Engineering an antibody Fv against a DUF3846 protein

A helical phenylalanine offered its aromatic ring to the antibody at a site on the DUF3846 domain-containing protein from Bacillales. The same site included a tyrosine, several acidic residues and short stretches of strand.

Target sequence: MNVYAINFNTKTFKIEADVHEIEYNNLDEQYEKLVELLNAEGLDVIDYNDDIAILVDDRGFEKKNNPVFEVKTEDNISCQLAGKLLFVRNIYNEESTDFGSITPQDVFHLKNNLLIALTGVLENTL

Starting Fv: VH: QVQLVQSGAEVKKPGSSVKVSCKASGGTFSNLTISWVRQAPGQGLEWMGRIIIRVGTANYAQKFQGRVTITADESTSTAYMELSSLRSEDTAVYYCASPFRDEGSSYNILDIWGQGTMVTVSS VL: DIQMTQSPSSLSASVGDRVTITCRASQGIYKQLAWYQQKPGKAPKLLIYDASKLQTGVPSRFSGSGSGTDFTFTISSLQPEDIATYYCQQHLNGLRTFGGGTKVEIK

Backbone model:
């Protein structure tokens, strides 16, 4: 699956975005690959809209040198998120929703519409 | 080991507000995330929201958005939950809870719980 | 919000019986499911996290299994002290949605 990632590069002082490809054989392995891509032990999920979810380290606020982003959902809800952000597609099945590949159309939408700002870097570096 | 101790029971009138306290001990308060969960008599558990103390950011369940405010005071190691515009259906036991801190476990798990605070809303 | 459907809402069993409780999520939550025990007048107690991992100090008669949307909690041999209400809770996201609970009683 393809994942759109946003992070903060502390050497260049720039927000960086790219697309990663991950491979998995089952949904449990998908979770492990997503958590690994976040450099995390677990993840949290925030819906940007019905179709796009944001994945983030659920321990992100505990970790030194993590960026803190303020992100606005399409419904204009502001939230603060710590660490690397992964954008994935919500795939609606009959009785469940799973995560799937971010599409080129999704990436284009995010590049033009996502409201995101770096609000800080977590304290133990300041 | 982190421990959570809550304020005492309260009786409130409809339309008023309640502010429940949750004092933490046995750990570094600024590293905690404190969640609030309520339980109406004979009913199940209902998650209300949380505060991430290190940055002072709170997130709320949609049902309580606009009525609940969760705050923290680092100088007293105390978190607060304030619920406004009280109705009779807000009668419940209110719990604070915090995730387990073991390496490799999720922070979305609630394994440290306060004793609960009964809030009764009656006319 | 991730909806958690828990069943049955109550059950009665004899001491020594195998008790099984199920929980279904409205979307895939991988193994991000916890089980809690609550006795009357007490705060909930965490028993199981990550679908199948026992919290420290929890007796081995308690077990959990499942992944994705369907999860099972089992008491292999019901004891008198296991009379409680049991709740599942998804821990995939920060909303921490609970199931409706299952009240377990002794016949």
């Amino acid at each position: 699956m393809n994942v759109y990632a946003i992070n903060f590069n502390t050497k260049t002082f720039k927000i960086e975005a790219d697309v990663h490809e991950i491979e998995y054989n089952n949904l449990d392995e998908q979770y492990e690959k997503l958590v690994e891509l976040l450099n995390a032990e677990g993840l949290d999920v925030i819906d940007y809209n019905d179709d796009i979810a944001i994945l983030v380290d659920d321990r992100g606020f505990e970790k030194k040198n993590n960026p803190v982003f303020e992100v606005k959902t399409e419904d204009n809800i502001s939230c603060q998120l710590a660490g690397k952000l992964l954008f994935v597609r919500n795939i609606y099945n009959e009785e469940s929703t799973d995560f799937g590949s971010i599409t080129p159309q999704d990436v284009f939408h995010l590049k033009n519409n996502l409201l995101i700002a770096l609000t800080g870097v977590l304290e133990n570096t300041l | 080991q982190v421990q959570l101790v809550q304020s005492g029971a309260e009786v409130k009138k409809p339309g008023s507000s309640v502010k429940v306290s949750c004092k933490a001990s046995g750990g570094t308060f600024s590293n905690l995330t404190i969640s609030w969960v309520r339980q109406a008599p004979g009913q199940g558990l209902e998650w209300m929201g949380r505060i991430i103390i290190r940055v002072g950011t709170a997130n709320y369940a949609q049902k309580f958005q606009g009525r609940v405010t969760i705050t923290a005071d680092e100088s007293t190691s105390t978190a607060y939950m304030e619920l406004s515009s009280l109705r009779s259906e807000d009668t419940a036991v209110y719990y604070c809870a915090s995730p387990f801190r073991d390496e490799g476990s999720s922070y979305n798990i609630l394994d440290i719980w306060g004793q609960g605070t009964m809030v009764t809303v009656s006319s | 919000d991730i909806q958690m459907t828990q069943s049955p809402s109550s059950l009665s069993a004899s001491v020594g019986d195998r008790v099984t409780i199920t929980c279904r999520a409205s979307q895939g939550i991988y193994k991000q499911l916890a089980w809690y025990q609550q006795k009357p007048g007490k705060a909930p107690k965490l028993l199981i996290y990550d679908a199948s991992k026992l919290q420290t100090g929890v007796p081995s008669r308690f077990s959990g299994s499942g992944s994705g949307t369907d999860f099972t909690f089992t008491i292999s041999s019901l004891q008198p002290e296991d009379i409680a209400t049991y709740y599942c809770q998804q821990h995939l996201n920060g909303l921490r949605t609970f199931g409706g609970g299952t009240k377990v009683e002794i016949k």

In the starting design, heavy CDR-H2 lay against that phenylalanine, target Phe61, while CDR-H3 met target Asp58, Arg59 and Glu62. Light CDR-L1 covered target Tyr31, and CDR-L3 reached target Asp44 and Val45. Nothing was tested at the bench: all structures and changes in binding were computed. Residues were numbered sequentially along each chain, not by an antibody convention. Each variant was made from, and compared with, the best design up to that point, called the parent sequence.

1. The mutation heavy p.Arg101Trp replaced a CDR-H3 arginine that only grazed target Arg59 and Glu62. Predicted affinity was lower, and the parent sequence was kept. The variant could not be placed reliably on the target, so its contacts offered no explanation. The bulky indole may have disturbed the shape of the loop.

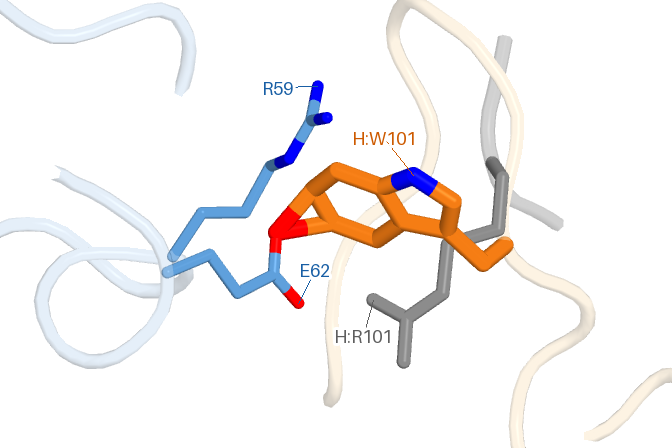
Heavy p.Arg101Trp near target Arg59 and Glu62, with the old side chain in gray, the new one in orange and target residues in blue. These views use one predicted model apiece and draw its polar contacts as dashes; the text follows the consensus of the predictions, so the two can differ.

2. This variant combined heavy p.Arg54Tyr, heavy p.Glu103Asp and light p.Tyr30Trp. Heavy Arg54 had hydrogen-bonded to the backbone of target Phe61, and heavy Glu103 had brushed target Arg59. Light Tyr30 had rested against target Leu27, Tyr31 and Phe99 while hydrogen-bonding to target Gln30. The result was a poorer predicted binder and was set aside. Its binding geometry was uncertain. Tryptophan might have fitted badly in the tyrosine's place, but any of the mutations could have been responsible.

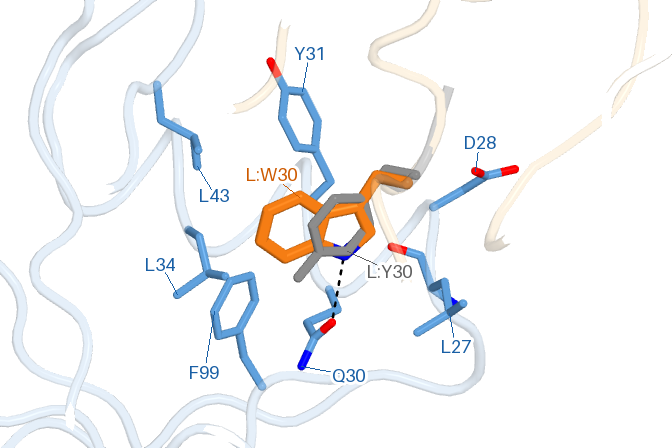
Light p.Tyr30Trp among target Leu27, Gln30, Tyr31 and Phe99.

3. In CDR-L1, light p.Gln32Arg changed a glutamine that lay against target Tyr31 and hydrogen-bonded to it. The modelled interaction got stronger, and this variant became the parent sequence. Arginine preserved those contacts and added a salt bridge to target Asp58, probably the source of the gain, since its long, positive side chain can lie along a ring and still reach a carboxylate. Elsewhere, heavy Asn108 gained a hydrogen bond to target Asp44, and heavy Tyr107 traded its bond to target Glu62 for contact with target Phe61.

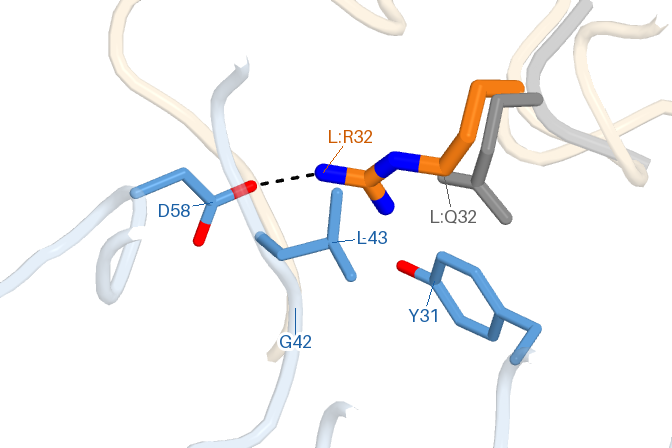
Light p.Gln32Arg with target Tyr31 and Asp58.

4. Heavy p.Thr33Tyr was made together with light p.Asn93Ser and light p.Gly94Ala. Heavy Thr33 had no lasting contact with the target, light Asn93 had leaned on target Val45, and the backbone of light Gly94 had hydrogen-bonded to target Asp44. The variant scored above the parent sequence, and all three mutations were carried forward. Light Ala94 kept that bond, added a backbone-to-backbone hydrogen bond with target Val45 and packed against target Ile46. Light Ser93 only skimmed target Asp44 and Val45, as heavy Tyr33 did target Asp58 and Phe61. Closer pairing of CDR-L3 with the target strand was a plausible cause, although the alanine was never tested alone.

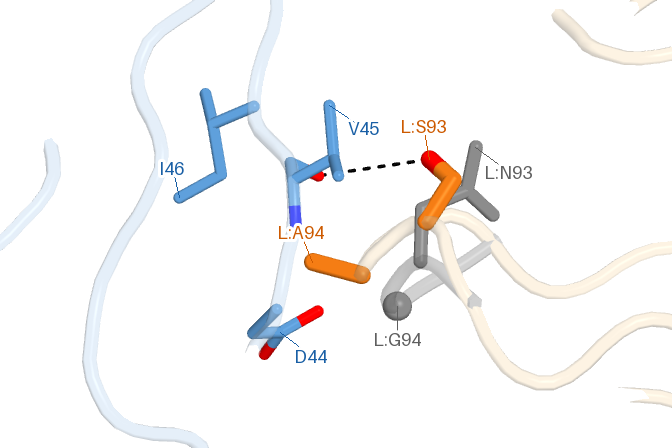
Light p.Gly94Ala and p.Asn93Ser beside target Asp44, Val45 and Ile46.

5. CDR-H3 received heavy p.Asp102Tyr, p.Tyr107Arg and p.Asn108Ser. In the parent's model, heavy Asp102 had no stable partner, heavy Tyr107 lightly touched target Asp58 and Arg59, and heavy Asn108 just reached target Asp44 and Asp58. Predicted affinity was far lower, so the parent sequence stood. The Fv shifted on the target. Heavy Arg107 lay against target Arg59 and Glu62, forming a salt bridge with the latter, the backbone of heavy Tyr102 hydrogen-bonded to target Arg59, and heavy Ser108 made no lasting contact. The new bonds apparently could not repay the cost of the rearrangement.

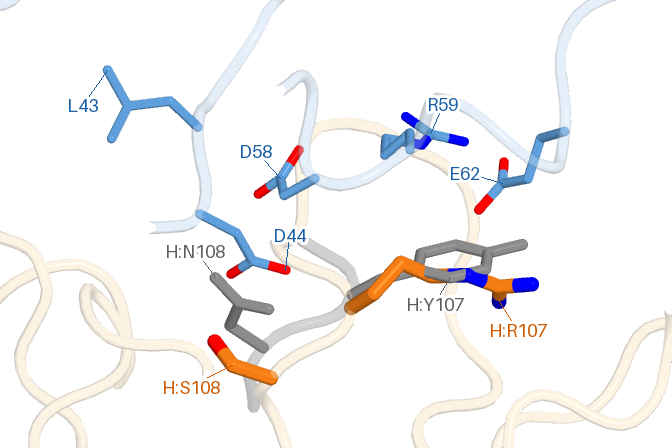
Heavy p.Tyr107Arg and p.Asn108Ser with target Asp44, Asp58, Arg59 and Glu62.

6. Heavy p.Asn59Ile altered a CDR-H2 residue in marginal contact with target Cys79. The variant was a better predicted binder and became the parent sequence. Isoleucine touched the cysteine just as faintly, and the salt bridge from heavy Arg50 to target Asp44 disappeared. The contacts did not explain the gain, though a nonpolar side chain may have been easier to shield from water here.

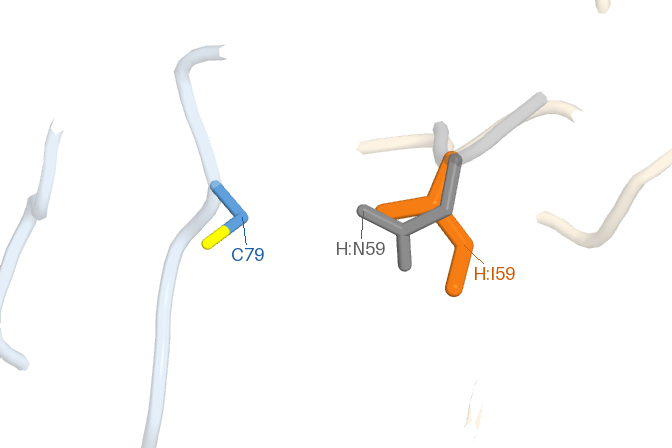
Heavy p.Asn59Ile next to target Cys79.

7. Heavy p.Tyr33Asp accompanied light p.Tyr30Leu and light p.Leu92Tyr. Heavy Tyr33 had grazed target Asp58, Arg59 and Phe61. Light Tyr30 had contacted target Leu27, Gln30, Tyr31 and Phe99, and light Leu92 had held target Val45 by packing and backbone hydrogen bonding. The modelled interaction got much weaker, and the variant was dropped. No dependable pose emerged. An added negative charge near target Asp58 and reshaped light-chain packing were both possible causes, and they could not be separated.

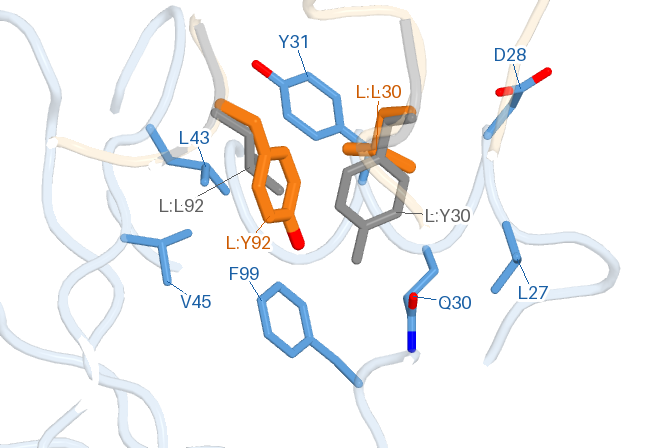
Light p.Tyr30Leu and p.Leu92Tyr, overlaid on the parent's pose, with target Leu27, Tyr31, Val45 and Phe99.

8. CDR-H2 received heavy p.Arg54Leu, p.Gly56Ser and p.Thr57Ser. Heavy Arg54 had hydrogen-bonded to the backbones of target Phe61 and Glu123 and lain against target Leu122. Heavy Gly56 had no regular partner, and heavy Thr57 had rested on target Gln80. Predicted affinity was higher, and the three mutations entered the parent sequence. Heavy Ser57 kept the packing on target Gln80 and hydrogen-bonded to its backbone, while heavy Val55 also came against that glutamine. Heavy Leu54 only brushed target Phe61 and Leu122, heavy Ser56 remained unengaged, and light Tyr30 lost its packing on target Gln30. A closer fit around target Gln80 may have outweighed the arginine's lost bonds, but the credit belonged to the set.

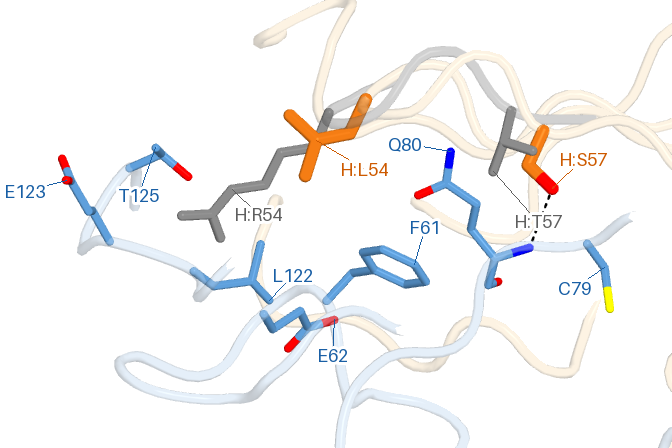
Heavy p.Arg54Leu and p.Thr57Ser with target Phe61, Gln80, Leu122 and Glu123.

9. Heavy p.Val55Ile and p.Tyr107Asp were combined with light p.Arg32Tyr. Heavy Val55 had packed against target Phe61 and Gln80, heavy Tyr107 had engaged target Arg59 and Glu62, and light Arg32 had spanned target Tyr31 and Asp58. This variant scored far below the parent sequence and was discarded. Its position on the target was unresolved. Tyrosine could not reproduce the arginine's salt bridge, and the new aspartate might have been repelled by target Glu62, so the shift toward negative charge was a likely contributor.

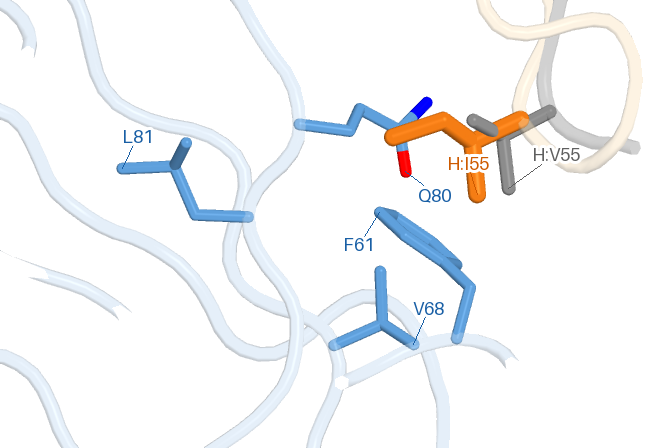
Heavy p.Val55Ile, overlaid on the parent's pose, with target Phe61, Val68, Gln80 and Leu81.

10. Heavy p.Ser57Glu was joined by light p.Gly28Asn and p.Ser93Lys. Heavy Ser57 had hydrogen-bonded to the backbone of target Gln80, light Gly28 had paired backbones with target Thr97, and light Ser93 had skimmed target Asp44 and Val45. A poorer predicted binder resulted, leaving the parent sequence unchanged. Light Asn28 kept the backbone bond, and light Lys93 gained packing on target Val45 and a salt bridge to target Asp47. Heavy Glu57, however, lay against target Cys79 instead of Gln80, a change that may have cost more than the lysine supplied.

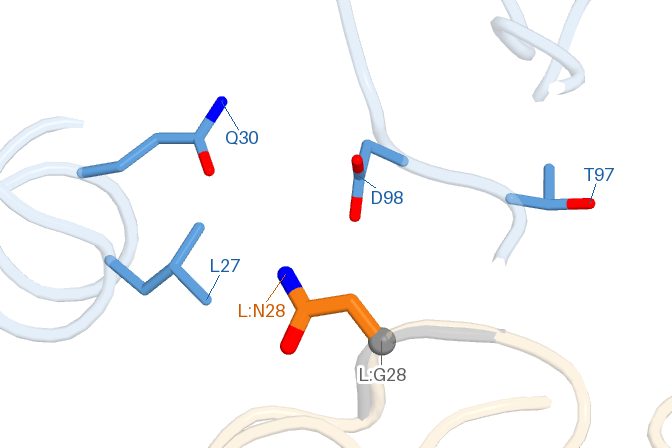
Light p.Gly28Asn near target Leu27, Gln30, Thr97 and Asp98.

11. Aromatic side chains were introduced by heavy p.Ser57Trp, heavy p.Asn108Tyr and light p.Arg32Trp. Heavy Ser57 had engaged target Gln80, while target Asp58 had accepted a hydrogen bond from heavy Asn108 and a salt bridge from light Arg32. Predicted affinity was much lower, and none of the mutations was kept. The complex could not be modelled with confidence. The large rings probably crowded the interface and deprived target Asp58 of its polar partners.

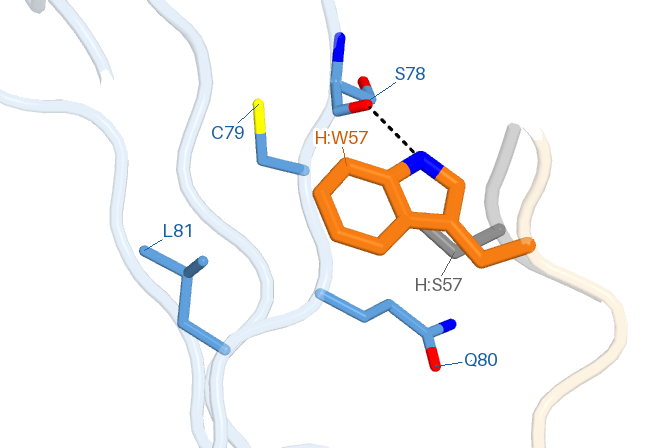
Heavy p.Ser57Trp beside target Ser78, Cys79, Gln80 and Leu81.

12. Light p.Leu92Ala shortened a CDR-L3 residue that packed against target Val45 and Phe99 and paired backbones with the valine. The variant was a far poorer predicted binder and was not retained. Light Ala92 made only glancing contact with target Leu43, Asp44 and Val45. The effect spread to CDR-L1, where light Gly28 lost its bond to target Thr97 and light Tyr30 moved from target Leu27 and Gln30 to target Asp28 and Glu32. Because a single mutation did all this, the leucine appeared to be a hydrophobic anchor that positioned both loops.

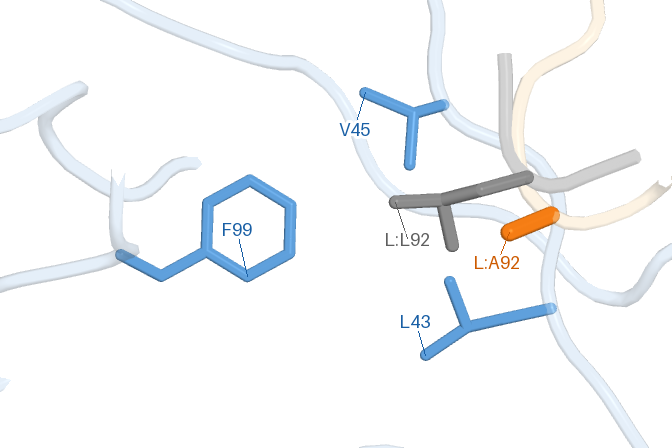
Light p.Leu92Ala with target Leu43, Val45 and Phe99.

13. Light p.Tyr30His exchanged the ring that lay against target Leu27, Tyr31 and Phe99 and hydrogen-bonded to target Gln30. The modelled interaction got weaker, so the tyrosine stayed. Histidine still met target Tyr31 and formed a hydrogen bond to the backbone of target Leu27, but the other contacts were gone. Its smaller, more polar ring probably could not span the whole patch.

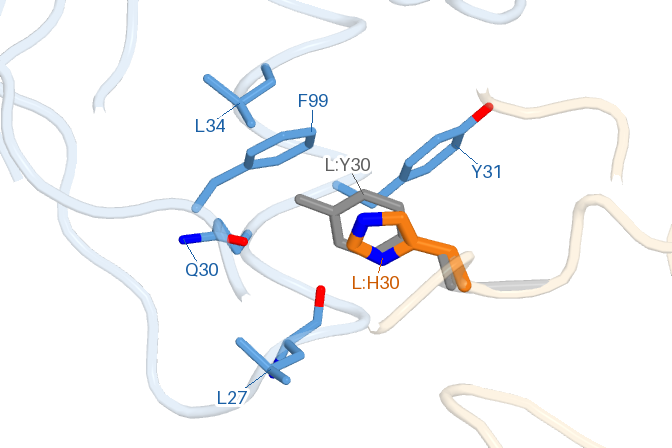
Light p.Tyr30His among target Leu27, Gln30, Tyr31 and Phe99.

14. Heavy p.Ile59Asn put the original asparagine in place of an isoleucine that grazed target Cys79. It scored below the parent sequence, which kept isoleucine. Asparagine faintly touched target Ser78 and Cys79, and the salt bridge between heavy Arg50 and target Asp44 returned. This agreed with variant 6: the predictions preferred isoleucine even without that bridge, for reasons the contacts left unclear.

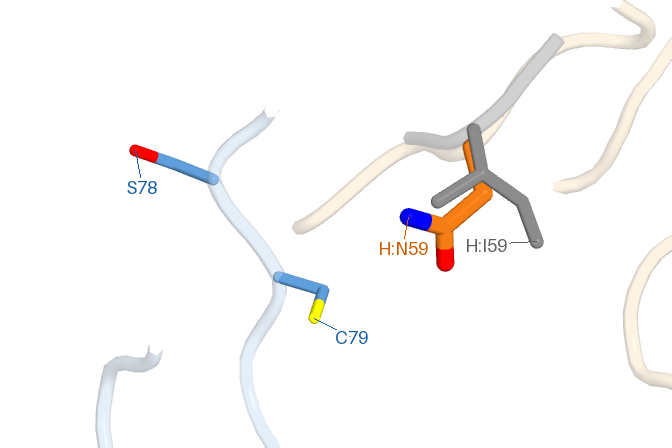
Heavy p.Ile59Asn next to target Ser78 and Cys79.

15. Heavy p.Ile52Phe enlarged a CDR-H2 side chain that rested on target Phe61. Predicted affinity was lower, and the mutation was rejected. The new ring also packed against target Phe61, but heavy Ser57 lost its hydrogen bond to the backbone of target Gln80. The extra bulk may have nudged the loop out of position.

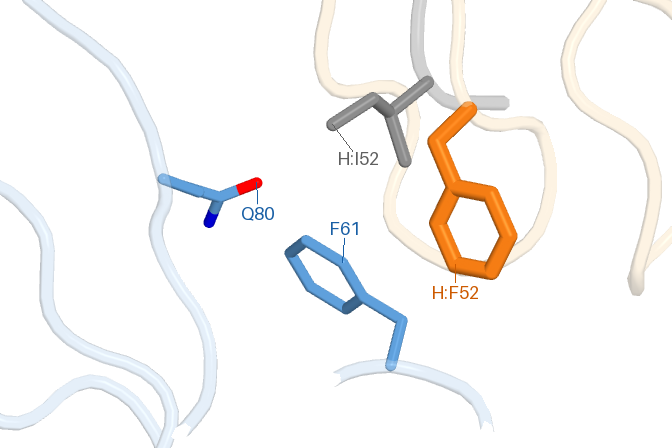
Heavy p.Ile52Phe with target Phe61 and Gln80.

16. Light p.Gly28Asn, this time alone, replaced the glycine whose backbone paired with target Thr97. Predicted affinity was about the same, and the parent sequence was retained. The backbone bond persisted, light Asn28 added contact with target Leu27, and light Tyr30 packed against target Gln30. The bond evidently did not require glycine, which suggested that the loss in variant 10 came from one or both of its other mutations.

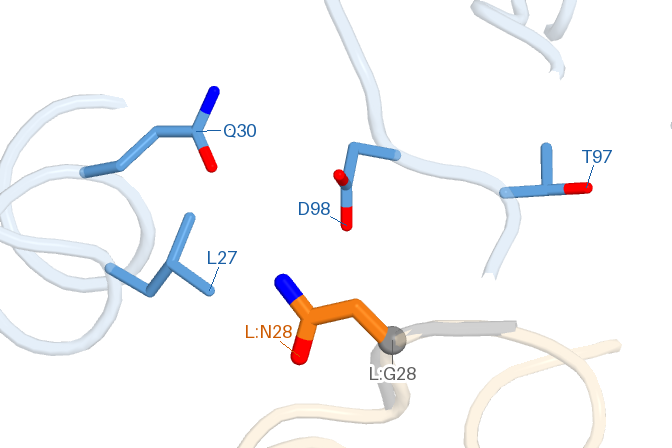
Light p.Gly28Asn with target Leu27, Gln30, Thr97 and Asp98.

The best design overall was variant 8, a far better predicted binder than the starting Fv, with a confidently modelled interface. It carried heavy p.Thr33Tyr, p.Arg54Leu, p.Gly56Ser, p.Thr57Ser and p.Asn59Ile, together with light p.Gln32Arg, p.Asn93Ser and p.Gly94Ala.

Final Fv: VH: QVQLVQSGAEVKKPGSSVKVSCKASGGTFSNLYISWVRQAPGQGLEWMGRIIILVSSAIYAQKFQGRVTITADESTSTAYMELSSLRSEDTAVYYCASPFRDEGSSYNILDIWGQGTMVTVSS VL: DIQMTQSPSSLSASVGDRVTITCRASQGIYKRLAWYQQKPGKAPKLLIYDASKLQTGVPSRFSGSGSGTDFTFTISSLQPEDIATYYCQQHLSALRTFGGGTKVEIK

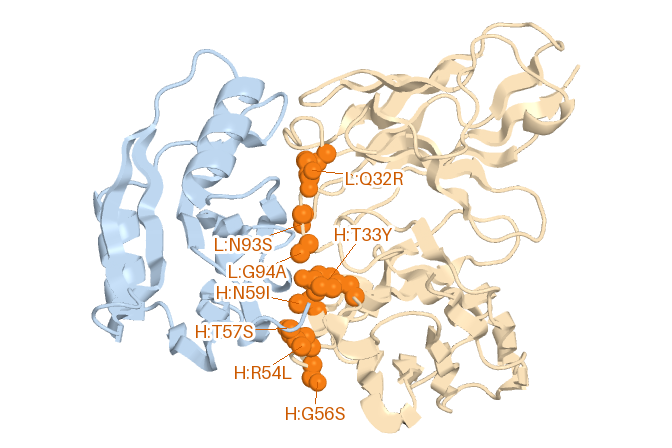
The whole final complex, with the target in pale blue, the Fv in pale orange and the side chains that differ from the start as orange spheres.

For this target, the predictions favored well-fitted hydrophobic side chains alongside polar partners for its acidic residues. The clearest evidence came from the light chain: leucine at 92 against target Val45 and Phe99, tyrosine at 30 across target Leu27, Tyr31 and Phe99, and arginine at 32 reaching target Asp58. Backbone hydrogen bonds from light Gly28 to target Thr97 and from light Ala94 to target Val45 supported that side. In the heavy chain, isoleucine was preferred to phenylalanine at 52, against target Phe61, and to asparagine at 59. Less certainly, because they changed only in combinations, the predictions favored a small polar residue at heavy 57 beside target Gln80, tyrosine at heavy 107 against target Arg59 and Glu62, and asparagine at heavy 108 facing target Asp58. They disfavored trimming light Leu92, crowding existing contacts with larger rings, and combinations that removed the partners of target Asp58. A new salt bridge was no guarantee of higher predicted affinity.